Side-chain substitutions in a nanobody directed at a bacterial GYD family protein

Target, a bacterial GYD family protein: MAVYFITETNTREAMLTVKEAPARSGGVPDLARKHGLEILEWFFTTGEFDFIMKVESPDEESVAVFAMALRRSGNVTVSVLKAYEPSAWAELVGRL

Starting nanobody (the binder), numbered sequentially along the chain: EVQLVESGGGLVQAGGSLRLSCVASGITVEKQLLAWYRQPPGNERDWVATIVKERTKYADSVKGRFTVSRDNAKNTLYLQMNSLEPEDTATYYCWDWFWDIWGQGTLVTVSS

Predicted starting complex, target first:
Amino acid sequence: MAVYFITETNTREAMLTVKEAPARSGGVPDLARKHGLEILEWFFTTGEFDFIMKVESPDEESVAVFAMALRRSGNVTVSVLKAYEPSAWAELVGRL
Amino acid sequence: EVQLVESGGGLVQAGGSLRLSCVASGITVEKQLLAWYRQPPGNERDWVATIVKERTKYADSVKGRFTVSRDNAKNTLYLQMNSLEPEDTATYYCWDWFWDIWGQGTLVTVSS
């Protein structure tokens, strides 16, 4: 299991299709669980994006499919950030 | 816990006006994509309007007559309905996109 941060911003186009083309069944948390993700925390934010979620995922593919499913809903712009503990990051740097 | 509670429904004559309220808790109306839907008696739930940030969108059937707004301090979403027609008779619901949570609805009856 690895930690990812997913940022969300509601998009202009999302407003045209919210009910008429719901790509997902249920809420965003239910969609995450369907793809094997667990939402650990989430926050409203000031600035560039509207929401941030801290999630755990078994692999990168699961996060990618979840992000695709969110984008298909037409409601959000989504960015995915893989997170590393400081010691894990230092190990990557050591491979240079 | 996320909740949405609608109010302000009632009986009104055709050509009249009514303002519905949707009080939110556990979420903020400032940040969320929220919508109004309505279910006419014996029919499916139809989209009415959506609001997110400064942007609004309306179904063609209500455009120019209905206005969505919010009061961030009261964490409340409004639907101002003007020039009401008998075809506007329905139970009106507010809905949160992120949680897929609906209120219990408020009944609007427009008499001719």
């Amino acid at each position: 299991m690895a930690v990812y941060f997913i940022t969300e911003t509601n998009t202009r186009e999302a407003m045209l299709t919210v009910k008429e083309a719901p790509a997902r069944s249920g809420g965003v948390p239910d969609l995450a669980r369907k793809h094997g993700l667990e939402i650990l925390e989430w926050f409203f934010t000031t600035g560039e994006f509207d929401f941030i979620m801290k999630v755990e995922s078994p692999d990168e593919e699961s996060v990618a499919v979840f992000a695709m499913a969110l984008r298909r809903s037409g409601n959000v712009t989504v960015s995915v950030l893989k997170a590393y503990e400081p010691s894990a990051w230092a190990e990557l740097v050591g491979r240079l | 816990e996320v909740q949405l509670v609608e109010s302000g429904g009632g009986l009104v004559q055709a050509g009249g006006s009514l303002r519905l309220s949707c009080v939110a808790s556990g979420i903020t109306v400032e940040k969320q994509l929220l919508a109004w839907y309505r279910q006419p008696p014996g029919n499916e739930r139809d989209w009415v309007a959506t609001i997110v940030k400064e942007r609004t969108k309306y179904a063609d059937s209500v455009k120019g007559r209905f206005t969505v707004s919010r009061d961030n301090a009261k964490n409340t979403l409004y639907l101002q309905m003007n020039s009401l027609e008998p075809e506007d008779t329905a139970t009106y619901y507010c809905w949160d996109w992120f949680w897929d949570i609906w209120g219990q609805g408020t009944l609007v009856t427009v008499s001719s």

All structures and binding outcomes here were computed from modelled complexes, and none was measured.

1. The I51->P/F98->L variant, set against the starting design, was predicted to be a far weaker binder. Binder F98 in CDR3 had packed against target V28, F51 and M53, while I51 in CDR2 made no steady contact. Proline may have distorted the strand, or leucine filled the hydrophobic patch poorly, but no reliable pose emerged to distinguish these possibilities.

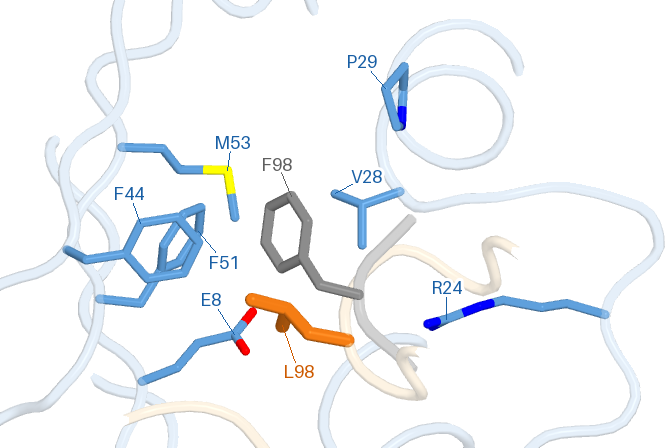
The F98->L substitution near target V28, F51 and M53, with the old side chain gray, the new one orange and target residues blue. Throughout, dashed lines are the polar contacts of just the one model drawn; only those that persist from model to model count as bonds in the text.

2. Introducing T28->V/R55->W/W99->F gave tighter predicted binding. In CDR2, binder R55 had lain close to the like-charged target R12; tryptophan packed against T11 and R12, plausibly relieving repulsion. Binder V28 kept threonine's contact with target F44, and F99 kept tryptophan's contacts with target P29 and W42. All three substitutions, their separate contributions unknown, were carried forward as the current lead.

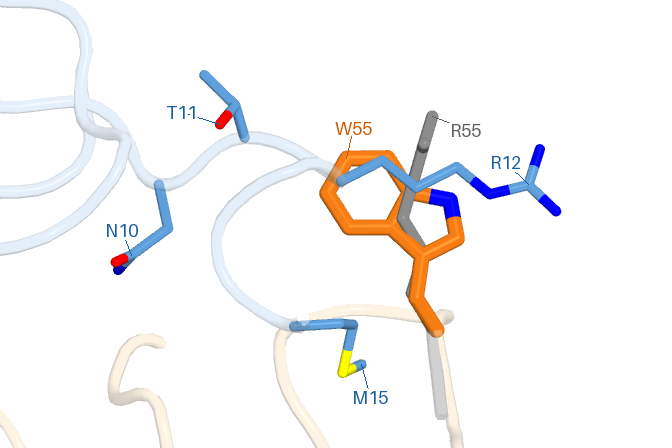
The R55->W substitution beside target T11, R12 and M15.

3. With G26->D/T50->L/K57->M, the binder ranked below the current lead in predicted affinity. In CDR2, L50 touched target M15 and V18 as threonine had, but M57 only grazed M15, against which lysine had packed. In CDR1, D26 lost glycine's faint contact with target F44, and binder K31 also left that ring. Looser packing at both sites may explain the decline.

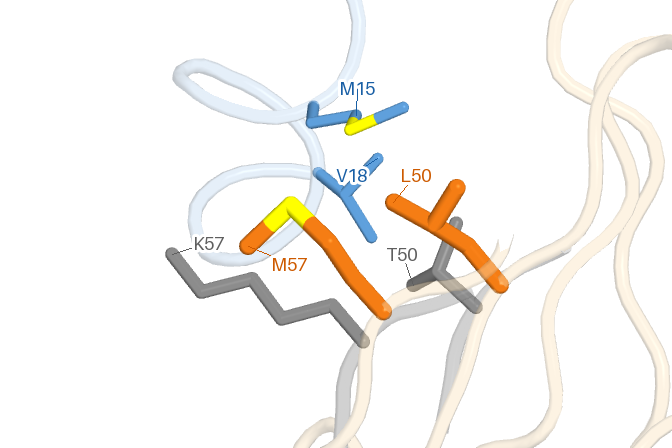
The T50->L and K57->M substitutions near target M15 and V18.

4. Incorporating T50->L/W95->L/W97->I sharply reduced predicted affinity. Binder W95 had rested on target A21, while W97 had packed against R24, V28 and V76 and made a backbone hydrogen bond to R24. The nanobody adopted a different pose, in which all three new residues made little or no contact. The smaller aliphatic side chains perhaps could not span the surface covered by the CDR3 tryptophans.

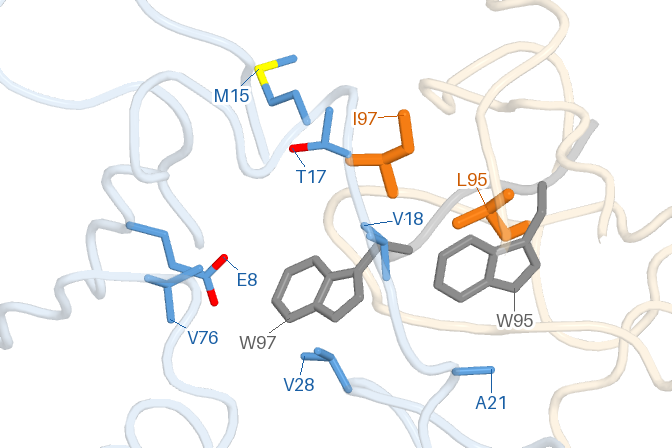
The W97->I and W95->L substitutions with target T17, V18, A21, V28 and V76.

5. When K31->E/K53->Q was introduced into the current lead, predicted binding was greatly weakened. Both binder lysines had formed salt bridges with target D50 and hydrogen bonds with N10, and K31 had also bonded to the T45 backbone. The replacements merely brushed the target around F44, and the pose shifted. New contacts with target M15 and L16 apparently could not offset the lost charge pairing.

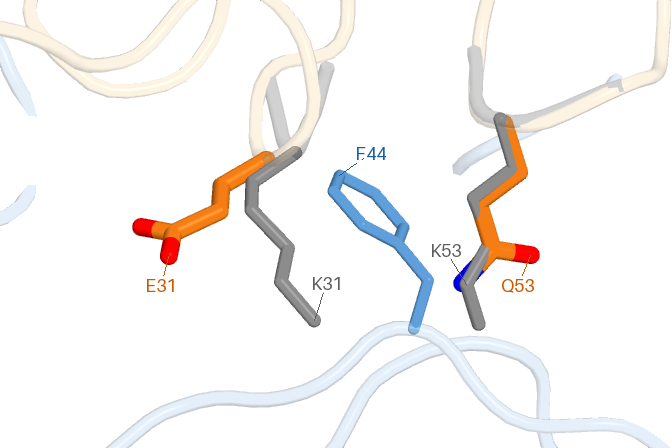
The K31->E and K53->Q substitutions near target F44, with the earlier binder laid onto the new pose.

6. The V28->K/K53->T variant was a weaker predicted binder than the current lead. Binder V28 had packed on target F44 and K53 had paired with target D50, but neither replacement made steady contact. As the pose shifted, binder L33 and V52 took the place of K31 and Q32 against F44. Threonine, short and neutral, could not reproduce the salt bridge, which probably contributed.

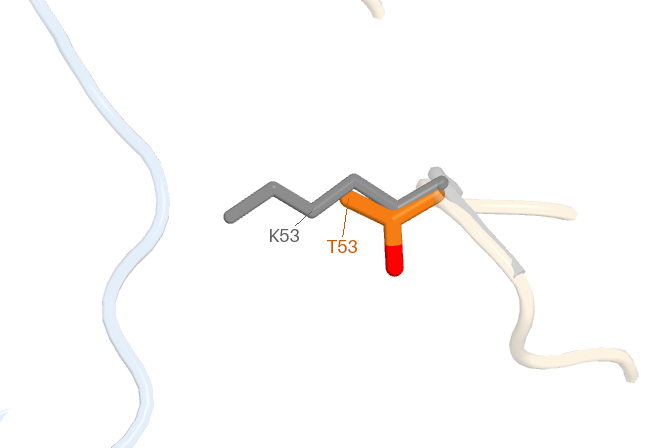
The K53->T substitution, with the earlier binder laid onto the new pose and no target residue close enough to draw.

7. Introducing V28->R/Q32->L/D96->S led to looser binding in the model. Binder R28 still packed on target F44, but L32 lost glutamine's contact with that ring, and S96 lost aspartate's marginal contact with target R24. Adding positive charge and removing negative charge may have been unfavorable, although these modest contact changes did not establish a cause.

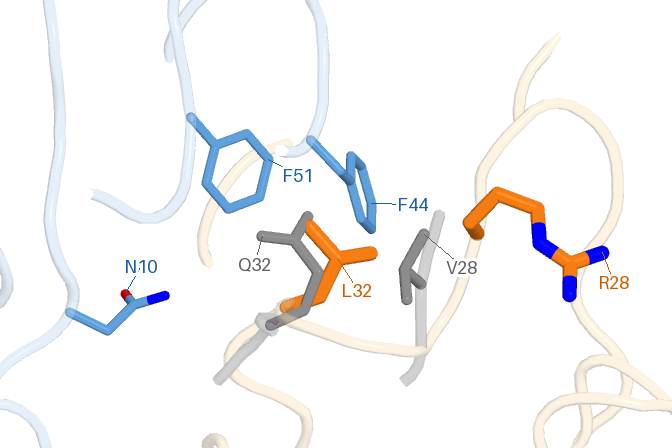
The V28->R and Q32->L substitutions near target N10, F44 and F51.

8. With V52->I/F98->T, the binder was expected to rank below the current lead. Binder I52 retained valine's contacts with target N10 and M15. T98 kept the main-chain hydrogen bond and packing with target V28 and added a backbone bond to R24, but lost phenylalanine's contacts with E8, P29 and F51. A small polar side chain seemed a poor fit for this largely hydrophobic patch.

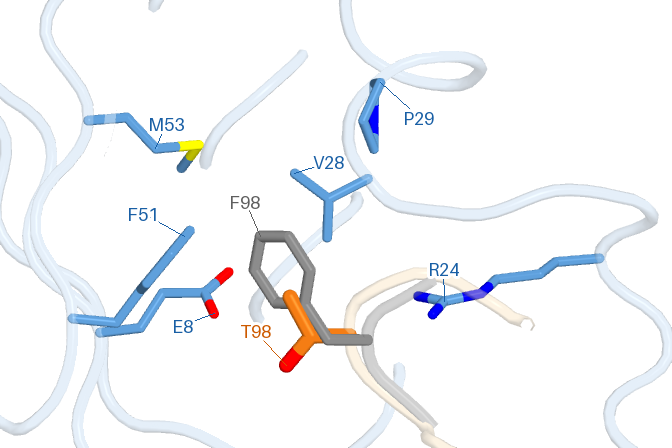
The F98->T substitution among target E8, R24, V28, P29 and F51.

9. Incorporating Q32->S/K57->E boosted predicted affinity, and this variant became the current lead. Binder S32 touched target F44 more lightly than glutamine had, while binder I27 gained packing there. E57 lay against target M15, as lysine had. Its negative charge may have better suited the nearby target K19, but no salt bridge appeared, and the contacts alone did not explain the gain.

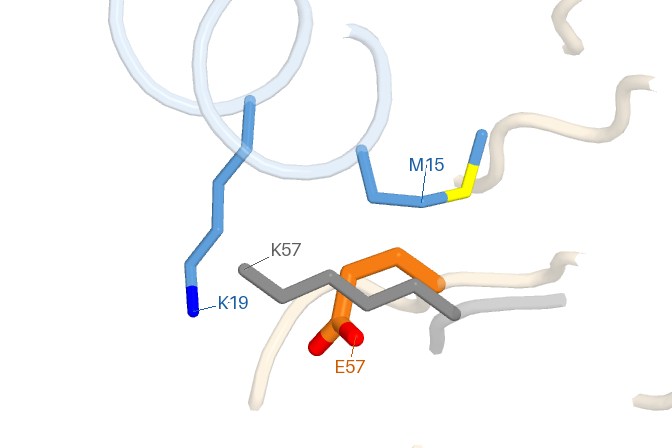
The K57->E substitution beside target M15 and K19.

10. When I27->P/I51->L/E57->S was introduced, predicted binding was much weakened. Binder P27 only skimmed target F44, where isoleucine had packed. L51 lost a faint contact with target M15, whereas S57 still lay against it. Proline may have constrained CDR1, and serine removed a possibly useful charge, but the small contact changes left the size of the decline unexplained.

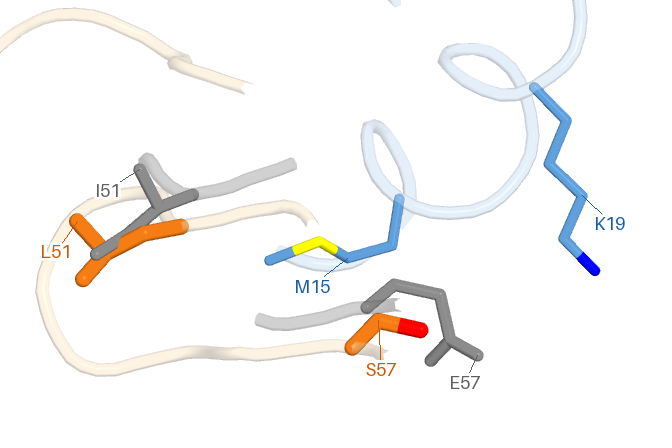
The E57->S and I51->L substitutions near target M15 and K19.

11. The W97->H/D100->R variant, set against the current lead, was modelled as a weaker binder. Binder H97 traded packing on target V28 for contact with V76 and a hydrogen bond to N10. R100 gave up aspartate's bond to the target G26 backbone and reached V28, L70 and S73. The pose shifted, breaking the main-chain bond between binder F98 and target V28, a loss that may have outweighed the new contacts.

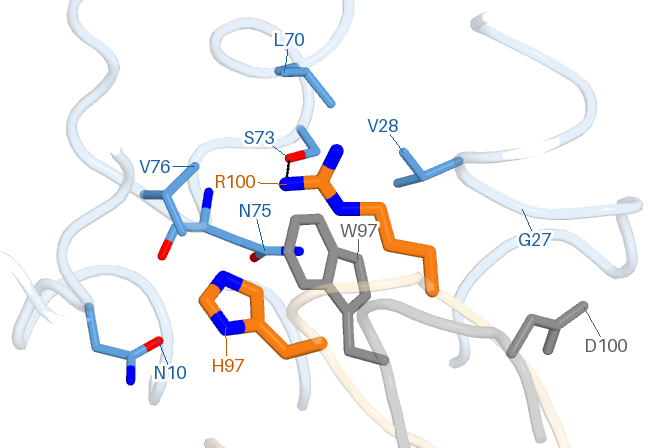
The W97->H and D100->R substitutions with target N10, V28, L70, S73 and V76.

12. Introducing T50->S/V52->T/D100->M produced far looser predicted binding. In CDR2, S50 lost contact with target V18 and T52 with N10, although both still touched M15, and binder K53 lost its hydrogen bond to N10. M100 spread over target P22, R24, G26 and G27 without aspartate's hydrogen bond. Making CDR2 less hydrophobic probably cost more than this wider contact returned.

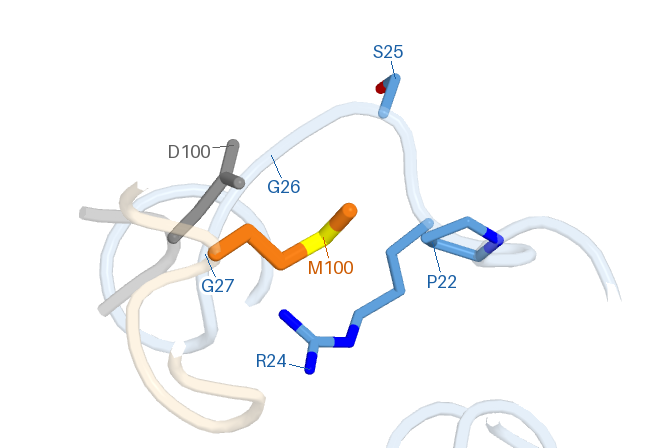
The D100->M substitution beside target P22, R24, G26 and G27.

13. With F98->M/D100->S, the binder ranked alongside the current lead in predicted affinity, and the lead was retained. Binder M98 lost target P29 and M53 but preserved packing on E8, V28 and F51 and the main-chain bond to V28. S100 touched target G26 without hydrogen bonding. Flexible, nonpolar methionine thus seemed an adequate substitute for the ring, and aspartate's bond appeared dispensable.

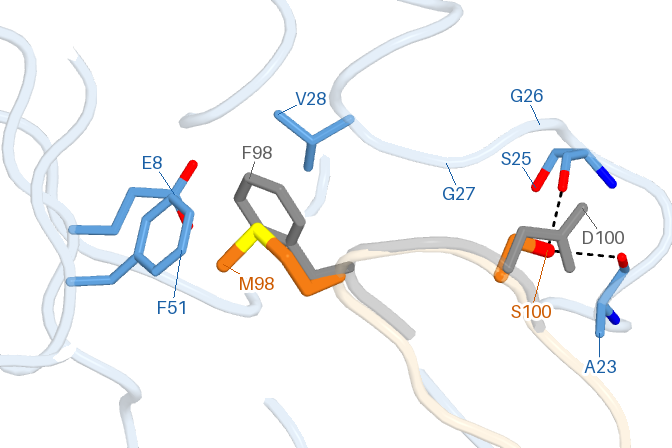
The F98->M and D100->S substitutions near target E8, G26, V28 and F51.

14. Incorporating L33->I/F99->N/D100->Q markedly reduced computed affinity. Binder F99 had packed on target P29 and W42, whereas N99 only brushed G27 and P29. I33 kept target A14 but exchanged V18 for N10 and N75, and Q100 lay along R24, G26 and G27 without aspartate's hydrogen bond. Losing the aromatic ring was a plausible cause, since proline and tryptophan both pack well against aromatics.

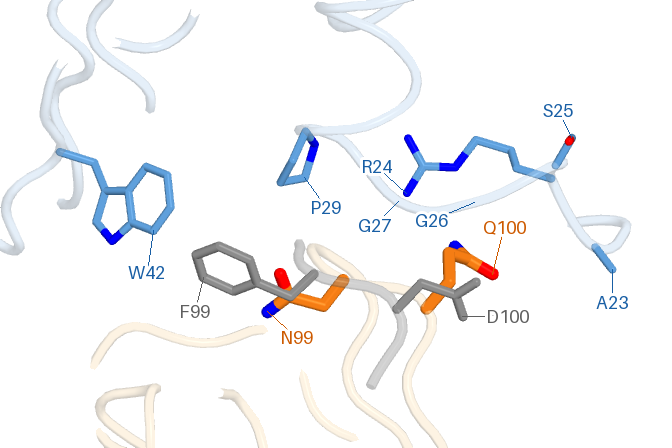
The D100->Q and F99->N substitutions near target R24, G26, G27, P29 and W42.

15. When V28->W/K31->E/K53->D was introduced, predicted binding was severely weakened, and no dependable pose was found. Acidic residues replaced both binder lysines that had paired with target D50, presumably turning attraction into repulsion, in keeping with variant 5. The effect of a bulky tryptophan where binder V28 had met target F44 could not be separated.

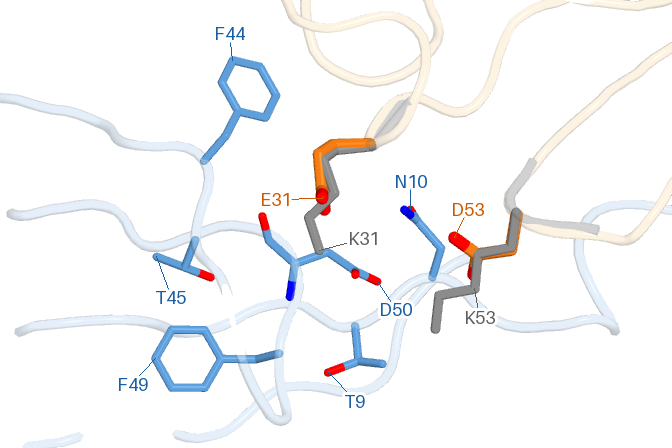
The K31->E and K53->D substitutions near target N10, F44, T45 and D50, with the variant laid onto the earlier design's pose.

16. The T50->V/W97->R/F98->M variant was predicted to be a stronger binder and became the current lead. Where binder W97 had packed on target V28, arginine formed a salt bridge with E8, hydrogen-bonded to N10 and the G74 backbone, and packed on T17, despite approaching the like-charged R24. V50 kept target M15 and V18, M98 kept V28 and F51, and binder Y37 gained packing on V18, A21 and P22. Arginine's polar network was a plausible source of the gain, although no variant isolated it.

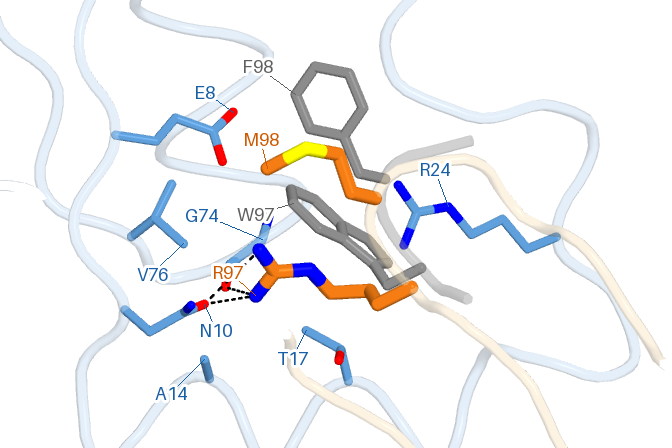
The W97->R and F98->M substitutions with target E8, N10, T17, R24 and G74.

The best design overall was variant 16, which accumulated T28->V/Q32->S/T50->V/R55->W/K57->E/W97->R/F98->M/W99->F. It had a confidently modelled interface and was predicted to bind far better than the starting nanobody.

Final sequence: EVQLVESGGGLVQAGGSLRLSCVASGIVVEKSLLAWYRQPPGNERDWVAVIVKEWTEYADSVKGRFTVSRDNAKNTLYLQMNSLEPEDTATYYCWDRMFDIWGQGTLVTVSS

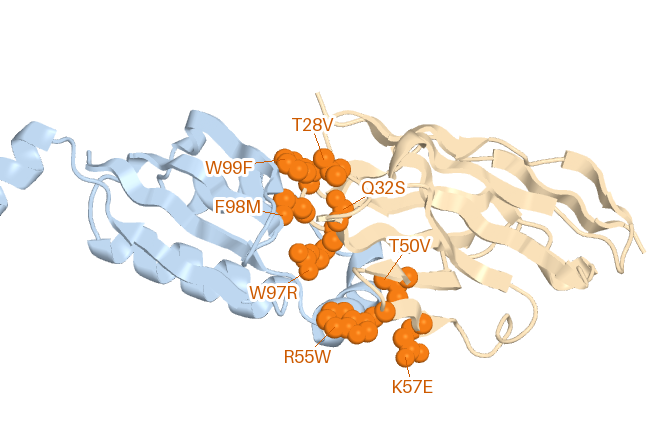
The final complex, with the target pale blue, the binder pale orange and side chains that differ from the start as orange spheres.

For this target, the predictions favored positive charge opposite its acidic residues: binder K31 and K53 at D50, and R97 at E8, with all three also hydrogen-bonding to N10. Around these, they favored nonpolar packing, with binder I27 and V28 on target F44, and valines at 50 and 52 against M15, supported by Y37 and W95 around A21. In CDR3, position 98 suited methionine or phenylalanine against target V28 and F51, with its main-chain bond intact, and position 99 suited an aromatic ring against P29 and W42. Near target R12 and M15, the preferred designs carried W55 and E57 in place of basic residues.

Because substitutions always came in groups, each preference remained an inference. The predictions argued against removing or reversing the charges facing target D50, placing proline at binder positions 27 or 51, shrinking both CDR3 tryptophans at 95 and 97 to aliphatic residues, and putting small polar side chains at 52, 98 or 99.